The target is NirD, the small subunit of nitrite reductase from Micrococcaceae. Its binding site combines an exposed β-strand edge, nearby hydrophobic side chains and a rim of polar and charged residues.

Target sequence: MLGSADRGRAVTEGDTVSAEATQTAVQGPVEICTLDDLERDWGEVALVGQRQIAVFRMQDDTVYACDHADPNSGALVMARGIVGETVDGVPTLASPLYKEVYDLRDGSCRTGADFTLPVHKVSVEDGRVLVELGA

Starting minibinder, 74 residues: QTRIYWFDFSDAGKEEIEELIKELKERIEYLKNNKDPSSPKVKQFESLLEMIESFIKYGGAKGYPFRFIIVDLD

In silico complex, binder last:
């Protein structure tokens, strides 16, 4: 079932010695699942720490990730959107609640609305899906 | 250490989901009142509750599976 302050010294800020700067840049991508865990052309929801993200495996096994929140309303629904591809190869995600269609590479809205869908870098290494959360 | 697991309540009944929400709210309240209310764990549990509530509002009526991945960052 489930549900079942960093202070004290200057060593924790980004302006500390190079070793500390190295420490603050240490993590890089976070593993969330395996490629085999994902169904093609289907979205899964992941809670990474406190961030709610949507993850999609495309037909060619490219994996994209974005915020789960719909930029139009803030509703946590984007993993249930419909993925697609334009004739010139652009990967897309259509909102499950609205008519907006987003470019999965950069989050821009292709249907003219003034919304942006935050996207996150994804890599697949040795069958592991790794996500680098954006700002 | 990072832990990854699937939260899958796709076969859960209404009473099981209600109990899940109740237990999660109680744990959030306990942590806020007895530990560090600003901790990453409290924030993660609050984000999880939002996801569950959004699923009930938007996903359940459409037949979407009630499941997701949880990555527990230390």
């Amino acid at each position: 079932m489930l549900g079942s302050a960093d202070r004290g010294r200057a060593v924790t800020e980004g302006d500390t010695v190079s070793a500390e700067a190295t420490q603050t840049a240490v993590q890089g991508p976070v593993e969330i699942c395996t490629l085999d865990d994902l169904e093609r052309d289907w979205g899964e929801v992941a809670l990474v720490g406190q961030r709610q993200i949507a993850v999609f495996r495309m037909q060619d096994d490219t994996v994209y990730a974005c915020d789960h929140a719909d930029p139009n309303s803030g509703a946590l629904v984007m993993a249930r959107g419909i993925v697609g591809e334009t004739v010139d190869g652009v990967p897309t995600l259509a909102s499950p609640l609205y008519k907006e269609v987003y470019d999965l590479r950069d989050g821009s809205c292709r249907t003219g609305a003034d919304f942006t869908l935050p996207v996150h870098k994804v890599s697949v290494e040795d069958g592991r899906v790794l996500v680098e959360l954006g700002a | 250490q990072t832990r990854i697991y699937w939260f899958d309540f796709s076969d859960a009944g209404k009473e099981e989901i209600e109990e899940l929400i109740k237990e999660l709210k109680e744990r959030i309240e306990y942590l806020k009142n007895n530990k560090d209310p600003s901790s990453p764990k409290v924030k993660q549990f609050e984000s999880l509750l939002e996801m569950i509530e959004s699923f009930i509002k938007y996903g359940g009526a459409k037949g979407y599976p009630f499941r997701f991945i949880i990555v527990d960052l230390d």

All structures and binding effects here are computed estimates, and none has been tested experimentally. The binder pairs its second strand with target V45, L47 and G49, and lays its second helix alongside. Each trial makes several substitutions in the baseline, the best design so far. Residues belong to the binder unless marked as the target's.

Trial 1 is Y64R/I69V/L73V. Y64 touches target W42 and R80, I69 target C33 and A46, and L73 target V30, V48 and G49. The variant ranks lower. Both valines give up contacts, and R64 brings positive charge near target R80, so thinner packing and repulsion may both contribute.

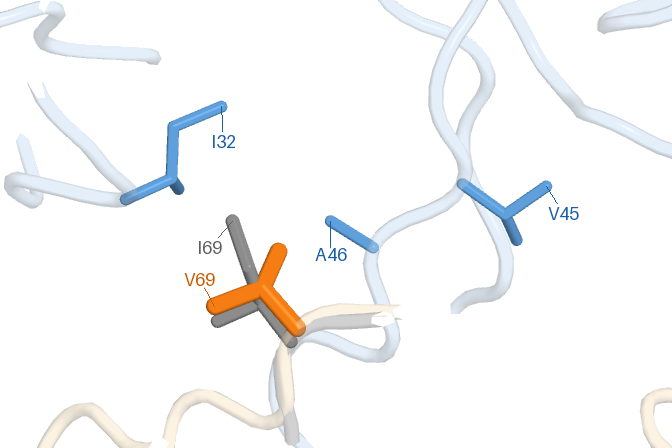
I69V near target I32, V45 and A46, with old side chains gray, new ones orange and target residues blue. Each close-up shows one of several predicted models, with close polar atoms joined by dashes; some don't hold up in repeat predictions, and the text doesn't count them.

Trial 2, M51I/S54A/L73F, changes L73 along with M51, which lies against target V45, L47 and Q52, and S54, which hydrogen-bonds to the backbone of target L76. It is predicted to be beneficial and becomes the baseline. I51 keeps methionine's partners, A54 still touches target L76, and F73 additionally reaches target V26. Better hydrophobic fit may outweigh the lost hydrogen bond.

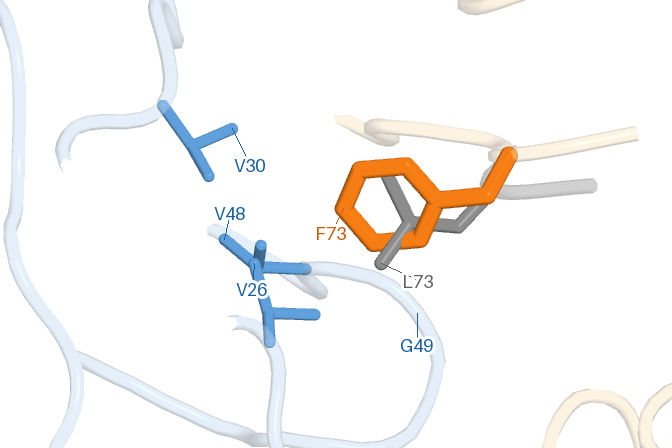
L73F among target V26, V30, V48 and G49.

In trial 3, K43L/S47A/Y64I, K43 rests on target Q50, S47 hydrogen-bonds to that residue's backbone, and Y64 touches target W42 and R80. The prediction is neutral, so the baseline stays. A47 retains its packing and its backbone bond to target Q52, suggesting that the serine hydroxyl is dispensable. I64 touches only target R80.

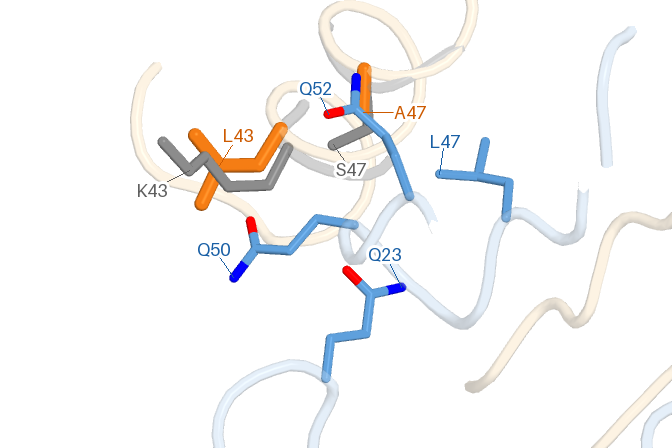
S47A and K43L near target L47, Q50 and Q52.

Trial 4 is Y30F/K43N/A54V. Y30 has no stable target contact, K43 touches target Q50, and A54 target L76. It ranks far lower. Although N43 gains a hydrogen bond to target Q50, S47 loses its hold there. The branched V54 may push the helix out of position.

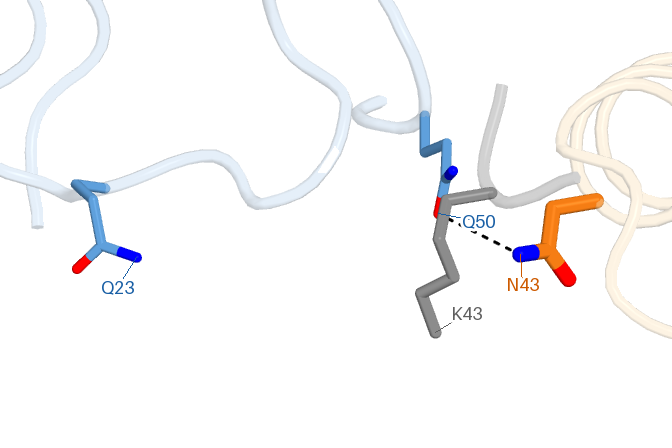
K43N beside target Q23 and Q50.

Trial 5, D11L/K41H/F55V, involves little of the interface: only F55 grazes the target, at R80. Affinity is expected to fall sharply. None of the new residues makes steady contact, and L48 loses target L47. Direct contacts leave the cause unclear.

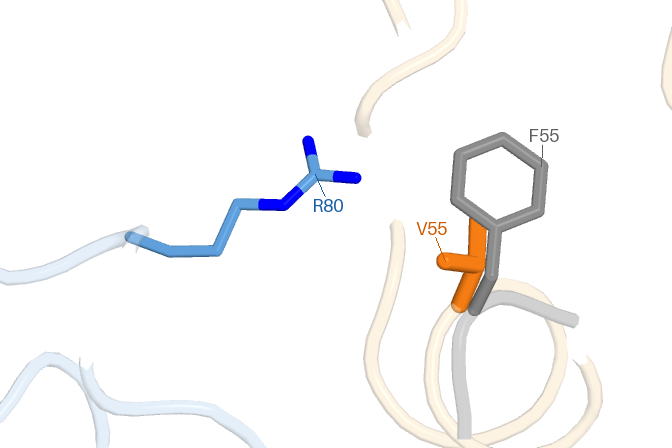
F55V near target R80.

For trial 6, K35L/Y64E/F68M, K35 is off the interface, Y64 touches target W42 and R80, and F68 target V45. The variant ranks higher and is carried forward. E64 forms a salt bridge with target R80, while M68 reaches target L47 as well as V45. Charge complementarity is a plausible reason, although no substitution is tested alone.

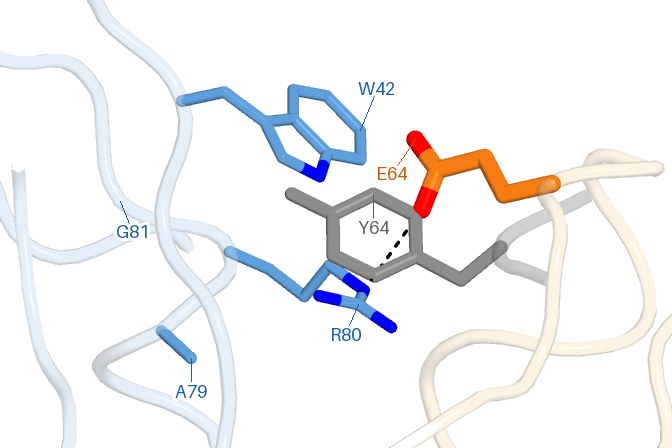
Y64E near target W42 and R80.

Trial 7 is A12L/Q44M/F73L. A12 makes no steady contact, Q44 hydrogen-bonds to the backbone of target G49, and F73 covers target A25, V30, V48 and G49. The set is predicted to be neutral and is not kept. M44 loses the bond but still lies on target L47 and G49, and L73 retains target V48 and G49. Preserved packing seems sufficient.

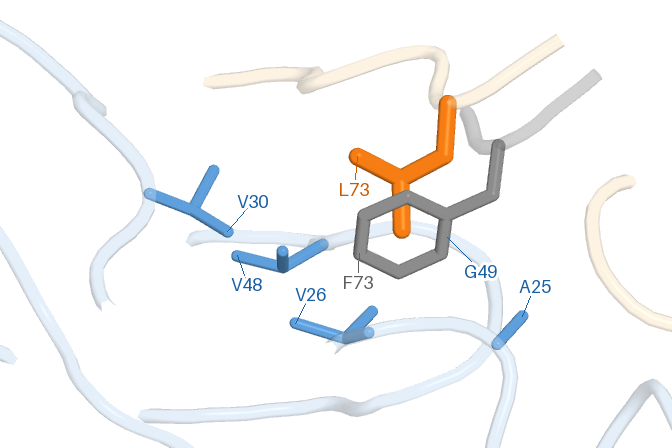
F73L near target A25, V26, V30, V48 and G49.

Trial 8, D11Y/E64L/V71F, replaces D11, which brushes target L2, the salt-bridging E64, and V71, which sits against target I32 and V48. It is predicted to be strongly deleterious, and no reliable binding arrangement emerges. Leucine cannot form the salt bridge, and phenylalanine may be too bulky to let the strands pair.

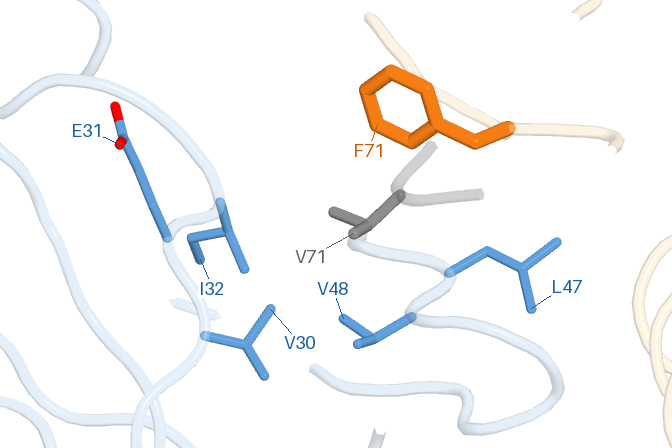
V71F beside target I32, L47 and V48.

In trial 9, Y5W/L48Y/I69E, Y5 lacks steady contact, L48 touches target L47, and I69 target C33 and A46. The variant ranks far lower and cannot be placed confidently. Burying glutamate among nonpolar side chains would be costly, and Y48 may add crowding.

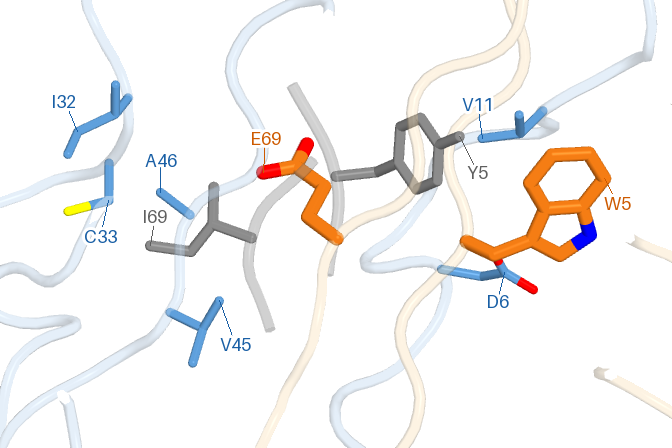
I69E and Y5W with target D6, V11, I32, C33 and A46.

Trial 10 is F7L/D11E/F73L. F7 has no stable partner, D11 grazes target L2, and F73 covers the patch around target V30. It ranks about level, leaving the baseline unchanged. L73 touches target V30, V48 and G49, again suggesting that an aromatic ring is optional here.

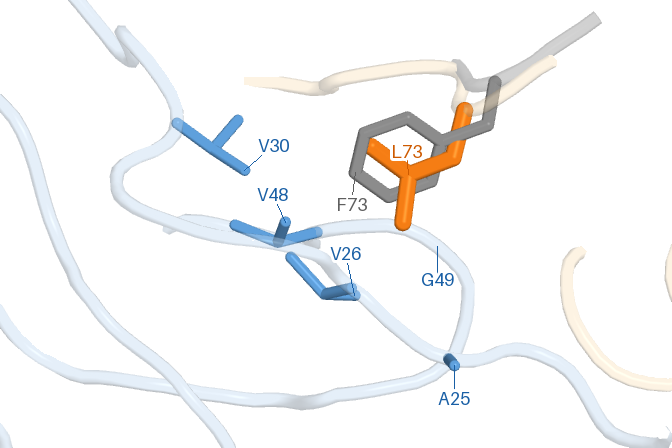
F73L with target A25, V30, V48 and G49.

Trial 11, D8N/Y58Q/I70Y, alters the noncontacting D8, Y58, which lies across target A75, V77 and L97, and I70, which brushes target L47. It is expected to reduce affinity greatly. Q58 trades the ring's packing for a hydrogen bond to the backbone of target L76, probably a poor exchange. Y70 settles on target L47, but V71 loses its backbone pairing with target G49.

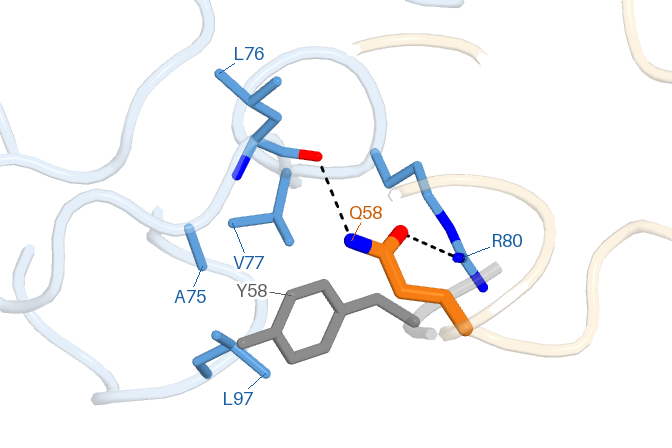
Y58Q near target A75, L76, V77 and L97.

Trial 12 is R27Y/D36S/G59I, and none of the old residues touches the target steadily. It is expected to enhance affinity and becomes the baseline. Y27 now rests on target R7, I59 on target R80, and F66 gains target V45. The interface probably benefits from widening, since arginine offers a nonpolar stem as well as a charge.

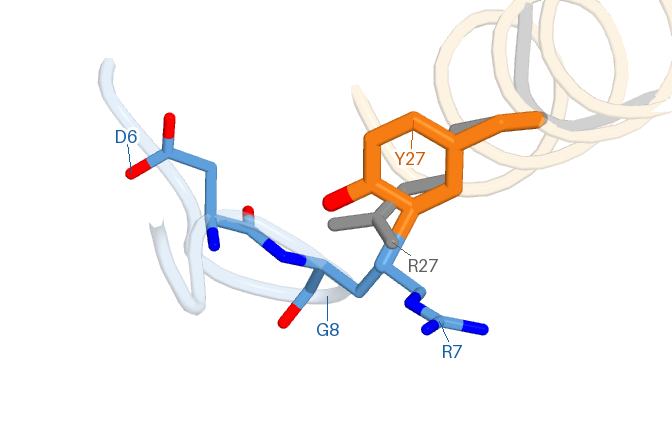
R27Y near target D6, R7 and G8.

Trial 13, Y27R/K41R/E64D, changes Y27 on target R7, K41, which grazes target V11, and E64, paired with target R80. It ranks lower. R27 and D64 have no stable partners, and R41 only skims target S18, A19 and T22. Aspartate appears too short for the salt bridge, though losing the tyrosine may also matter.

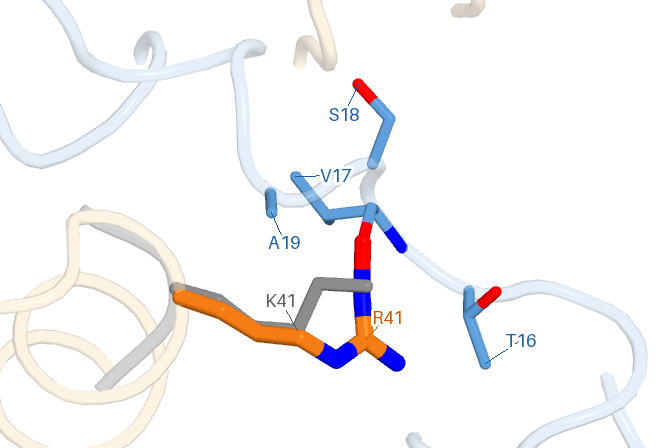
K41R near target T16, V17, S18 and A19.

In trial 14, E50H/I69Y/F73E, E50 hydrogen-bonds to target Q52, I69 touches target I32, C33 and A46, and F73 target V30, V48 and G49. The predicted effect is severely deleterious, with no dependable model of the complex. Tyrosine may overfill the space at 69, while E73 would put charge on a hydrophobic patch.

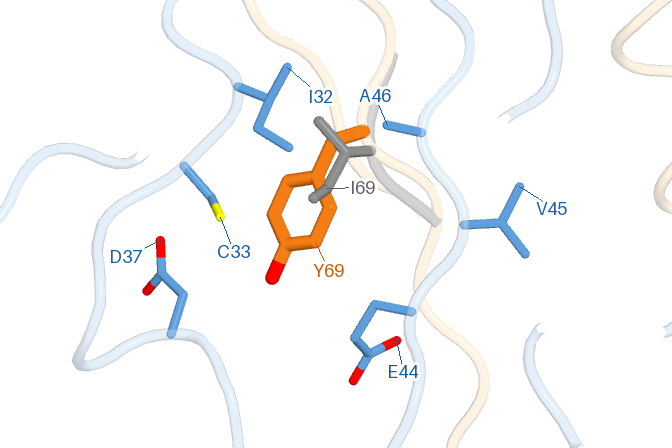
I69Y beside target I32, C33 and A46.

Trial 15 is S47F/R67K/V71T. S47 lies against target Q50 and Q52, R67 binds target E44 and the backbone of target D37, and V71 touches target I32 and V48. The design ranks far lower, its placement uncertain. F47 may clash, lysine offers fewer hydrogen bonds than arginine, and T71 brings a hydroxyl into nonpolar surroundings.

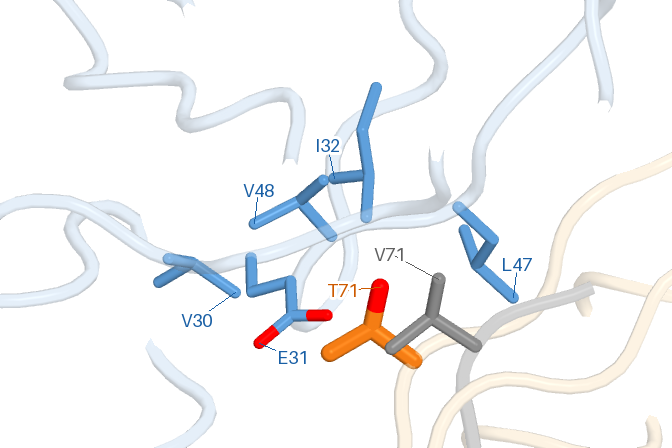
V71T near target I32, L47 and V48.

Trial 16, F45I/I69G/F73K, replaces F45, which touches target L2, and I69 and F73, which cover the hydrophobic residues along the paired strands. A large loss of affinity is expected, and the model finds no convincing fit. Glycine likely removes packing and loosens the strand, while lysine suits the patch at 73 poorly.

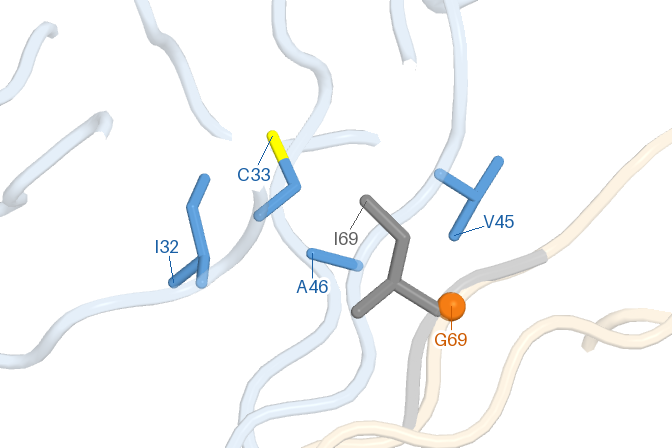
I69G beside target I32, C33, V45 and A46.

In trial 17, Q44V/S47M/F66Y, Q44 touches target L47 and G49, S47 target Q50 and Q52, and F66 target V45 and R80. It ranks much lower. M47 reaches further, to target L47 and R51, but V44 and Y66 scarcely make contact, and L48 and I51 both lose target L47. The larger residue at 47 may wedge the helix away.

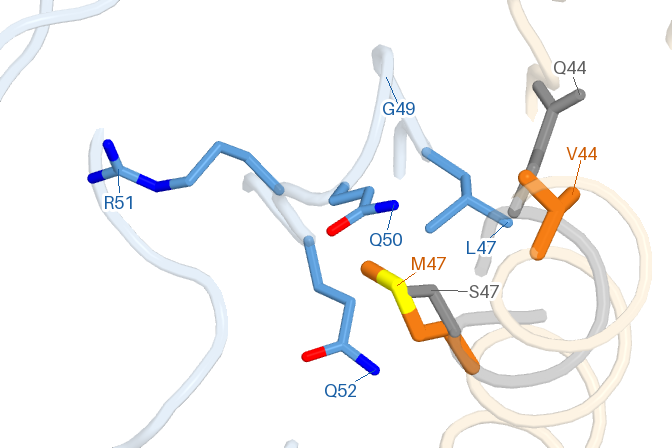
S47M and Q44V near target L47, G49, Q50, R51 and Q52.

Trial 18 is I4V/F7L/F55L. I4 touches target E31 and I32, F7 target L2, and F55 grazes target R80. It is predicted to be neutral and is set aside. V4 keeps target I32, while the leucines make little or no contact, so the lost interactions appear peripheral.

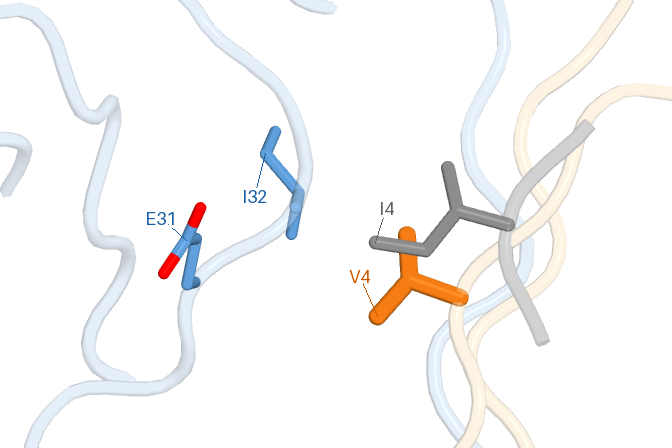
I4V beside target E31 and I32.

Trial 19, W6Y/S39I/Q44F, changes W6, which lies on target D37 and E44, the noncontacting S39, and Q44, on target L47 and G49. It is predicted to be highly deleterious. Y6 hydrogen-bonds to target D37 but leaves target E44, F44 loses target G49, and S47 separates from target Q50. The rigid ring at 44 may fit worse than flexible glutamine or methionine.

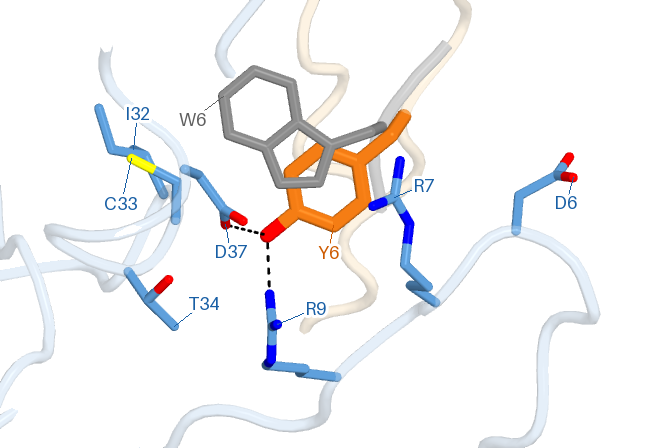
W6Y near target C33 and D37.

The best design is that of trial 12, combining M51I/S54A/L73F, K35L/Y64E/F68M and R27Y/D36S/G59I. It ranks far higher than the start, with a confidently predicted interface.

Final sequence: QTRIYWFDFSDAGKEEIEELIKELKEYIEYLKNNLSPSSPKVKQFESLLEIIEAFIKYIGAKGEPFRMIIVDFD

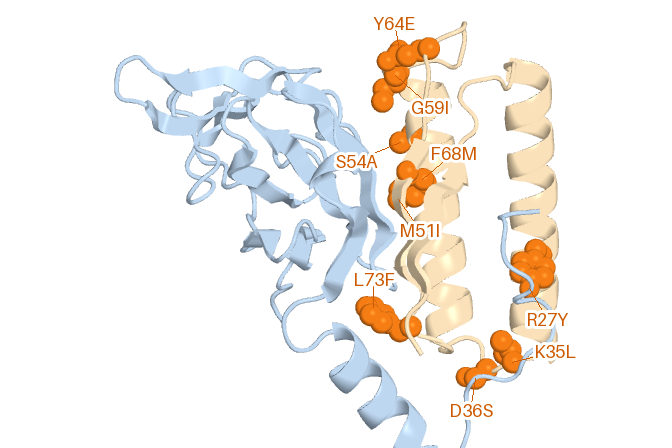
The final complex, with the target pale blue, the binder pale orange and side chains changed from the start as orange spheres.

Because substitutions came in groups, individual preferences remain inferences. The predictions favor a strand paired with target V45, L47 and G49, carrying isoleucine at 69, valine at 71 and phenylalanine or leucine at 73. On the helix, they favor glutamine or methionine at 44, small residues at 47 and 54, hydrophobic residues at 48 and 51 against target L47, and tyrosine at 58 over target A75, V77 and L97.

At the rim, the favored design pairs E64 with target R80 and R67 with target E44, and packs W6, Y27 and I59 against target D37, R7 and R80, respectively. The predictions argue against charge or ill-fitting side chains at 69, 71 and 73, bulk at 47, arginine or aspartate at 64, and giving up broad packing for a lone hydrogen bond.